The surface this minibinder covered on the 16S rRNA methyltransferase RsmD from Mycoplasmatota ran along a largely polar helix and its neighbouring loops, with tyrosine-bearing strands at one edge. The binder, 73 residues long, met it mainly with its second and third helices and its N-terminal segment. All structures and changes in binding described here were computed, and none was measured.

Target sequence: MIRIISGKYRHCQIEQPDNKNTRPTMDRVREAIFSSLRMNLEGKIVLDLFSGSGAMAIEAISNYASKAIAIEKNKLVYQTILKNIKKLNISNIETFNMDSISFLTTKINRVFDYIFVDPPYKEYDLLNECLYLISKNNFLDKYGYIIVECDNPTMIKIPKGFMIQKEKKYGKVYVLYLSHIN

Starting binder: FRMGLNGLRLLNEEQLRRVLKVVQDDAEYAQEKMQEAREAGDEEEYQFYYDFYQDAMFNIALVEAALRRLAAQ

Predicted starting complex, target first:
């Protein structure tokens, strides 16, 4: 079980997926990310590209984001997201059972304030392709951030026109905040 | 990370009070986690939540300042 840490659904519990290939975001990492975004989440639109349990999308809505989109390609894991959303009676998370590259190439003309990118372990080619497509297809708002979770920042290829605004380490996990170059 | 009063200027009073509640809850949560870490002897966990608490207290002050600024208009 995963606990929602803050906001409207604080202390509510959601199910973890049974898929052993999915690494859940540590409570400490989720706490840190949302603490960093706290003052800027109200009314914002977020994208959760590798949603897993839906914890990141749900935490964003709990902190009064106006809408979240959750992407998950694994059918069983996707069903866990639907169950969690229904349990909390959430109406403003849109879900897609599809792979992230397909989303970023077909569901264009959408702009997000925050984009969470936490692909499966060691999938740096996938991660970097997502970053490229976010840039190419203009998914990130002018003042928004891409929040990348990884275990080795040197493997990240920053798209042209973007920069690392902040990088934090939590145990063996790094969180990078990417933005447009000012 | 740009989290100052300028970001808060875009929020109305209702939105600011919602954010205030969340950051007040953050401070309370951090204190609970610090207590748990102290009881477990986990110094690294204690320090993490101490920093989290300090951030929460700073954010409370910023939101309160934004509310006072709004009220002065």

Each mutant was compared with the parent sequence, meaning the best design up to that point. Residues belong to the binder unless labelled as the target's.

## Mutant 1: M3I/V63A

M3, in the N-terminal loop, lay against target S36 and L37, while V63 in helix 3 rested on target M39. The pair was expected to reduce affinity sharply. No reliable pose emerged, so there were no new contacts to read. Alanine may have left the target methionine poorly covered, but its effect could not be separated from that of M3I.

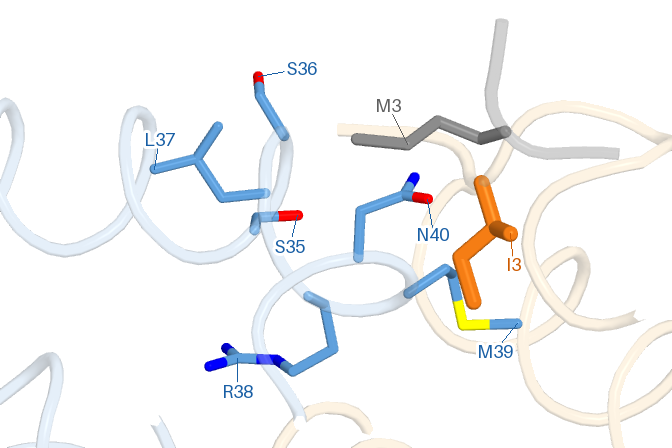
M3I laid onto the parent's pose near target S35, S36, L37, R38, M39 and N40, with the old side chain gray, the new one orange and target residues blue. Only one of the repeated predictions is pictured each time, with dashes for its possible hydrogen bonds; the text goes by what most predictions agree on, which may be fewer bonds.

## Mutant 2: K33E/F48W

K33 in helix 2 sat near the like charge of target R3, and F48 in helix 3 contacted target R28 and Y170. Together, these substitutions were expected to reduce affinity, and the binder could not be placed with confidence. The charge reversal looked reasonable on electrostatics alone, which casts some suspicion on the bulk of tryptophan, though neither was tested separately.

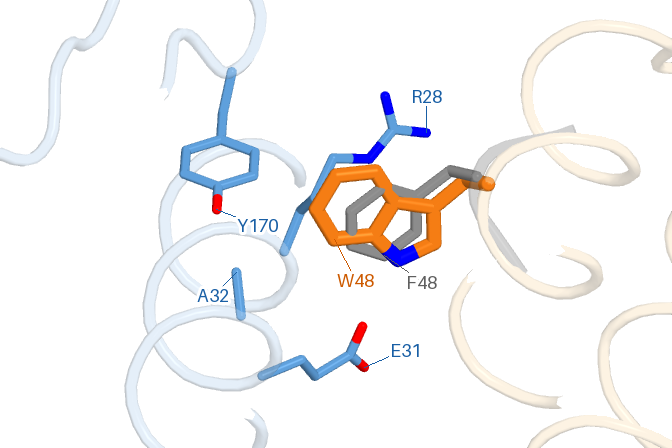
F48W beside target R28, E31, A32 and Y170.

## Mutant 3: F1W/V19S

The terminal F1 nestled against target S36, Y145, K166 and Y177. V19 in helix 2 only grazed target R38, M39 and E42. The expected result was reduced affinity, with an uncertain pose. Serine removes hydrophobic surface, so it may have weakened packing around helix 2.

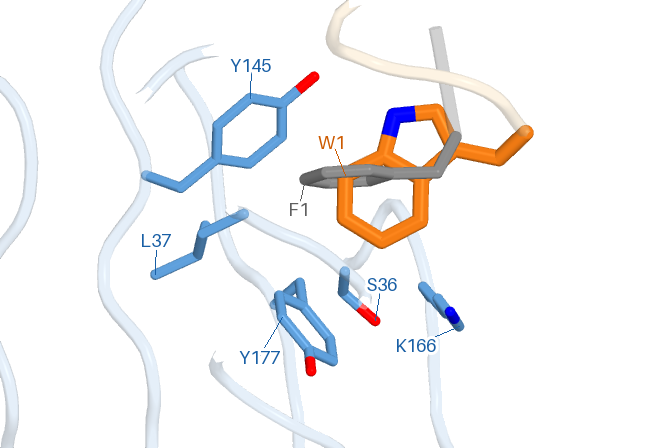
F1W among target S36, L37, Y145, K166 and Y177.

## Mutant 4: F1W/R2E

The same replacement of F1 at the target's strands was now paired with a charge reversal at R2, a loop residue with no lasting target contact. This combination was expected to enhance affinity and became the parent sequence.

W1 kept target Y145, K166 and Y177 but left S36. Further along, V22 gained a backbone hydrogen bond to target S6 and contact with target N63, and V23 reached target M39. Either substitution could have been responsible. The result also suggested that V19S had been the liability in mutant 3.

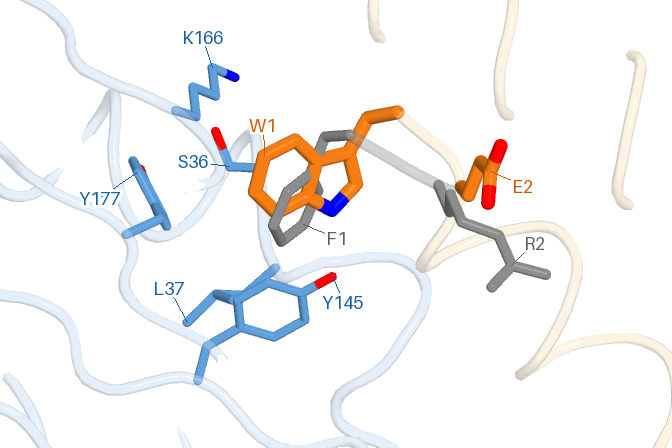
F1W/R2E with target S36, L37, Y145, K166 and Y177.

## Mutant 5: M3F/V63L

In the new parent, M3 touched target L37 and Y145 and hydrogen-bonded through its backbone to target N40, while V63 still met target M39. Enlarging both was expected to reduce affinity.

Those contacts survived, and F3 added target S36. However, V19 lost target M39, and V22 lost target S6 and N63. The extra bulk may have nudged helix 2 out of position.

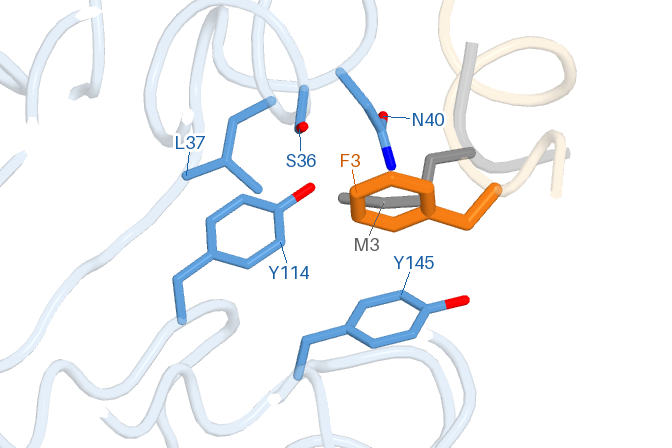
M3F near target S36, L37, N40, Y114 and Y145.

## Mutant 6: K21E

K21 in helix 2 made only glancing contact with target G7 and Y64. Reversing its charge was expected to reduce affinity. E21 formed a hydrogen bond to target Y64, but target R10 lost both its packing with E28 and its salt bridge with E32. The new bond probably did not repay those losses.

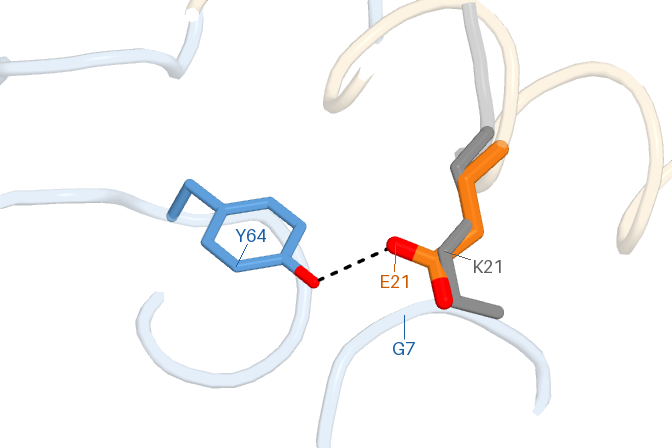
K21E next to target G7 and Y64.

## Mutant 7: L11I/Y29Q

L11, in a loop, brushed target E42. Y29 in helix 2 lay across target I5 and E31 and hydrogen-bonded to the latter. A large reduction in affinity was expected for this mutant.

I11 lightly touched target M39. Q29 kept the hydrogen bond but lost the packing, and V22 came away from target S6, N63 and Y64. Although L11I may have contributed, this suggested that the tyrosine's ring mattered beyond its hydroxyl.

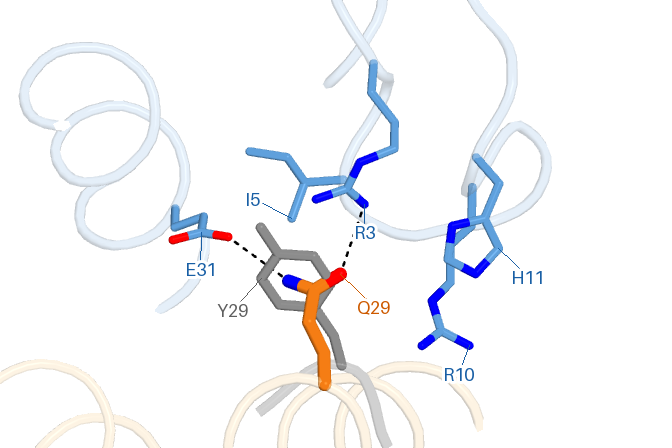
Y29Q with target R3, I5, R10, H11 and E31.

## Mutant 8: Q35A/E45A

Q35 in helix 2 had no persistent target partner, whereas E45 in helix 3 formed a salt bridge with target R28. The two alanines were expected to enhance affinity, and both were carried forward.

A35 made no contact and A45 hardly reached target R28, so the contacts did not explain the gain. Exposed salt bridges are often worth little, and alanine may have stabilized the helices.

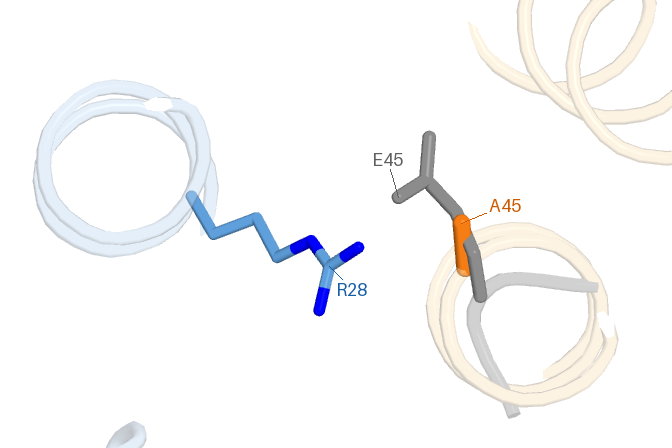
E45A opposite target R28.

## Mutant 9: W1F

W1, which rested on target Y145, K166 and Y177, was returned to phenylalanine. Affinity was expected to stay about the same, and the parent sequence kept W1. F1 contacted target S36, Y145 and Y177. Either ring apparently suited this tyrosine patch, hinting that R2E had mattered in mutant 4.

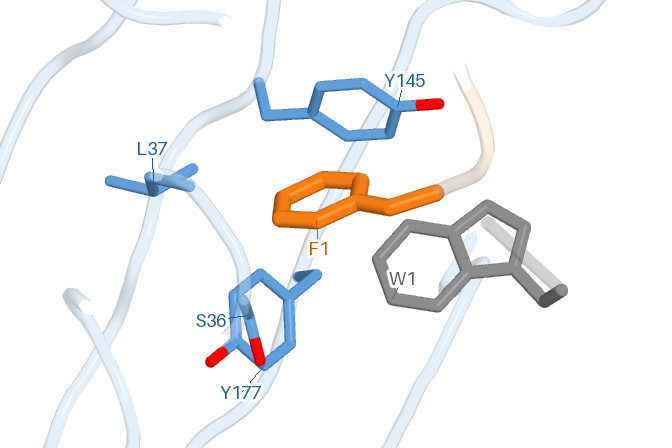
W1F, with the old binder laid onto the new pose, beside target S36, L37, Y145 and Y177.

## Mutant 10: D25L

D25 in helix 2 sat against target S6 and R10, forming a salt bridge with that arginine and a hydrogen bond to the backbone of target G7. This single substitution was expected to reduce affinity greatly.

L25 still touched target R10 and bonded to it through the binder backbone, but the side chain's polar links were gone. V22 traded target S6 and N63 for G7, and V23 lost target M39. This target loop probably needed a hydrogen-bonding side chain, which leucine lacks.

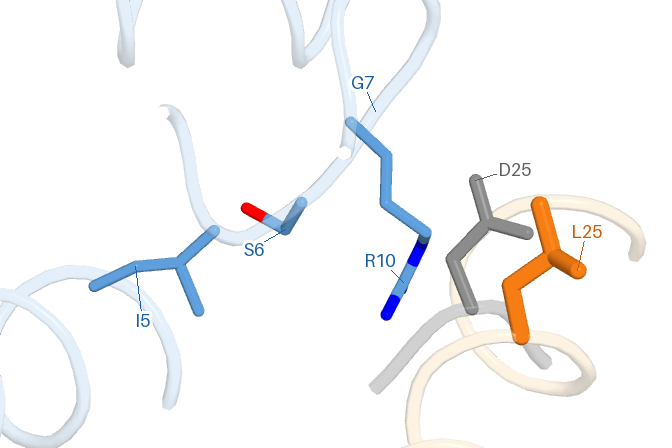
D25L against target I5, S6, G7 and R10.

## Mutant 11: V22H/K33N

V22 was tucked among target R38, N63 and Y64, with its backbone bonded to target S6. K33 only skimmed target E31. The mutant was expected to reduce affinity severely and gave no trustworthy pose. A larger, polar histidine plausibly did not fit the valine's niche, though K33N could not be excluded.

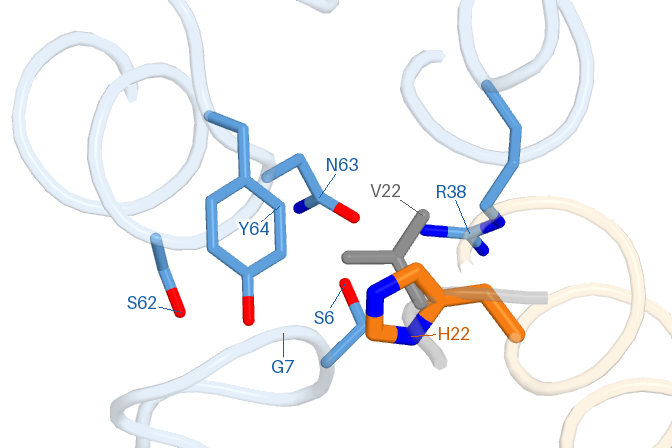
V22H surrounded by target S6, G7, R38, S62, N63 and Y64.

## Mutant 12: G4R/L8K

The loop residue G4 lay at the fringe of target M39 and N40, and L8 in helix 1 leaned on target M39. Little change in affinity was expected, so neither substitution was kept.

R4 made a backbone hydrogen bond to target N40, K8 met target Y143, and F48 picked up target E31. Meanwhile, V22 lost target S6 and N63, and V23 lost target M39. Gains and losses may have cancelled.

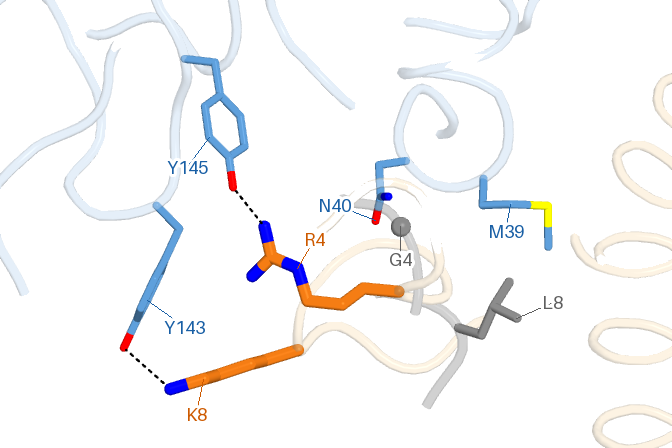
G4R/L8K near target M39, N40, Y143 and Y145.

## Mutant 13: M3V/D26S

M3 now contacted target Y114 and Y145, with its backbone bonded to target N40. D26 in helix 2 lay against target R38 in a salt bridge. The smaller residues were expected to enhance affinity and entered the parent sequence.

V3 settled on target M39 and N40, S26 stayed against target R38, and F52 gained target A32. Yet the salt bridge disappeared, Y29 and Y49 lost their hydrogen bonds to target E31, and Y49 lost its packing there too. The contacts thus offered no clear explanation, and neither substitution could take sole credit.

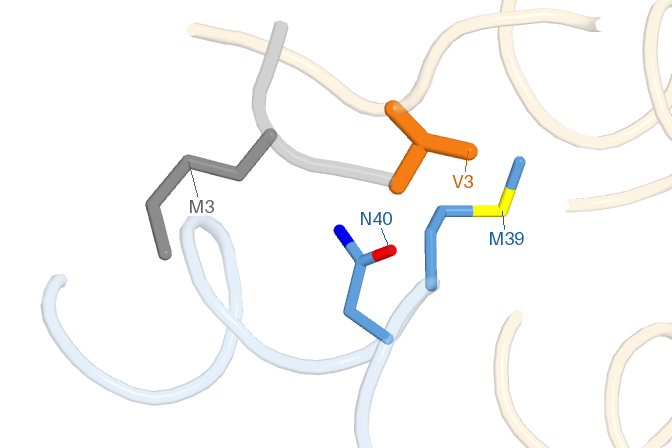
M3V, with the old binder laid onto the new pose, next to target M39 and N40.

## Mutant 14: E32K/E44G

E32 in helix 2 formed a salt bridge with target R3, while E44 in helix 3 had no stable target contact. Replacing both was expected to reduce affinity. Neither new residue engaged the target. Lysine may have been repelled by the arginine, and glycine may have loosened helix 3.

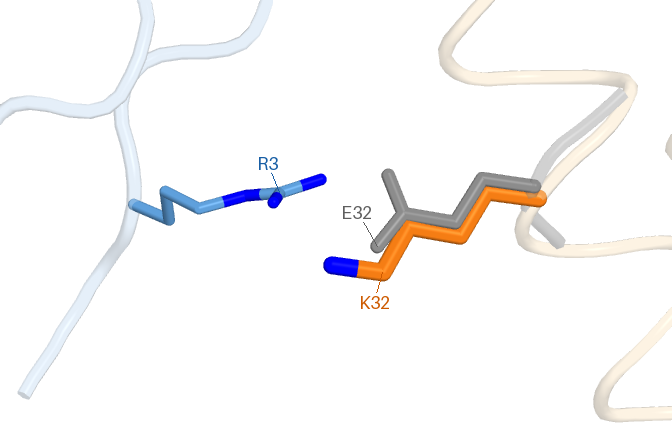
E32K and target R3.

## Mutant 15: A30G

A30 sat in helix 2 without consistently touching the target. Glycine here was expected to enhance affinity and was retained.

G30 made no contact either, but S26 gained a hydrogen bond to target R38. Y29 recovered its bond to target E31, F48 packed against that same residue, and F52 lost target A32. Glycine usually destabilizes helices, but removing this methyl group perhaps let nearby residues seat better.

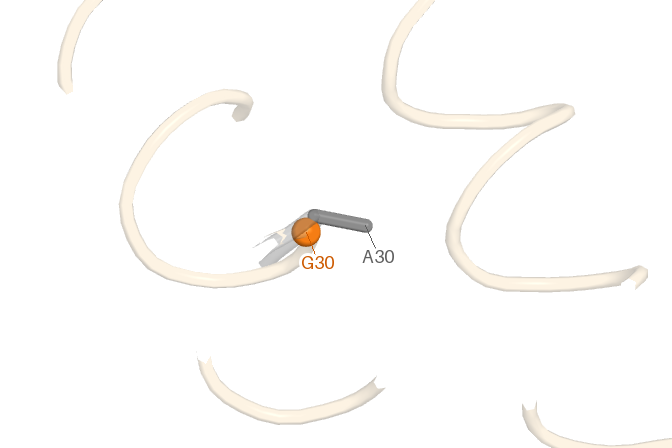
A30G, with no target residue close enough to be drawn.

## Mutant 16: G4R/D25Q

G4 had no regular target partner in this parent, and D25 still engaged target S6, G7 and R10. The pair was expected to leave affinity roughly unchanged, and the parent sequence stood.

R4 touched target M39. Q25 lost the salt bridge but kept its packing and the bond to the target G7 backbone. V23 and E28 lost packing against target R38 and R10, respectively. Set beside D25L, this suggested that hydrogen bonding mattered more than charge at position 25, unless G4R masked a loss.

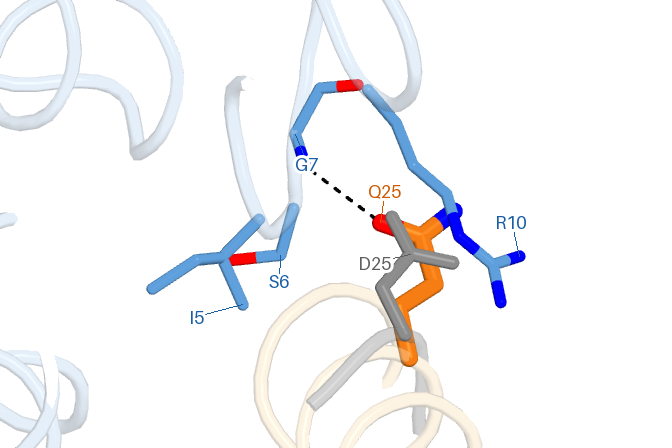
D25Q alongside target I5, S6, G7 and R10.

## Mutant 17: R18H/F48I

R18 in helix 2 formed a salt bridge with target E42 and lay against target Y64. F48 spanned target R28, E31, A32 and Y170. These substitutions were expected to reduce affinity steeply.

H18 kept both partners, with a hydrogen bond replacing the salt bridge, while I48 reached only target R28. Weaker charge pairing and the missing broad ring could each have contributed.

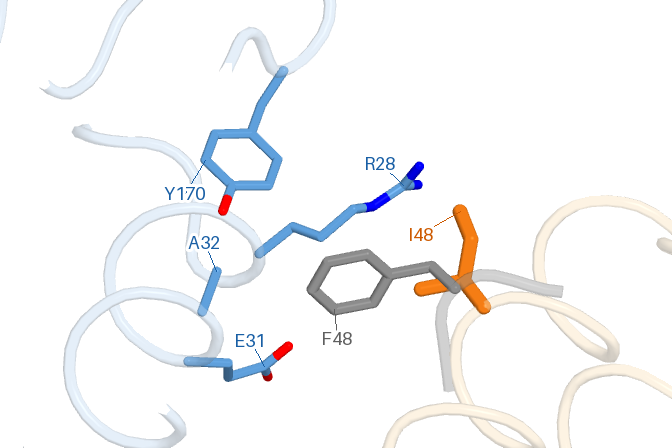
F48I facing target R28, E31, A32 and Y170.

## The resulting design

The best design was mutant 15, which carried F1W/R2E/M3V/D26S/A30G/Q35A/E45A. Together, these were expected to enhance affinity greatly over the start.

Final binder: WEVGLNGLRLLNEEQLRRVLKVVQDSAEYGQEKMAEAREAGDEEAYQFYYDFYQDAMFNIALVEAALRRLAAQ

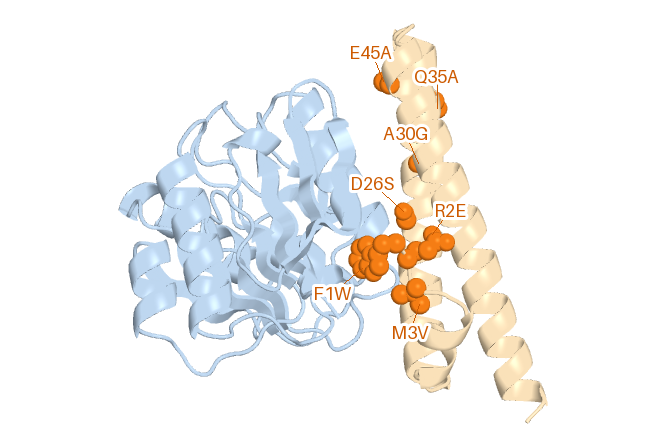
The whole final complex, with the target pale blue, the binder pale orange and side chains that differ from the start as orange spheres.

## What the predictions favored

Helix 2 carried much of the modelled interface. The predictions favored a compact hydrophobic V22 against target R38, N63 and Y64, a hydrogen-bond acceptor at position 25 for the target G7 backbone, and an aromatic Y29 over target I5 and E31. Complementary charges flanked them, with R18 meeting target E42, E28 meeting target R10 and E32 meeting target R3. Among these positions, only 25 was probed on its own.

Elsewhere, they favored phenylalanine at 48, either phenylalanine or tryptophan at 1, and mostly aliphatic cover for target M39 from L8, V19, V23, L62 and V63. The predicted gains came largely with smaller residues around these contacts, even when a salt bridge was given up.

The changes to avoid, by these predictions, were leucine at 25 and glutamate at 21. Paired substitutions also argued, less firmly, against polar residues at 19 or 22, a positive charge at 32, removing the rings at 29 or 48, and resizing F48 or V63.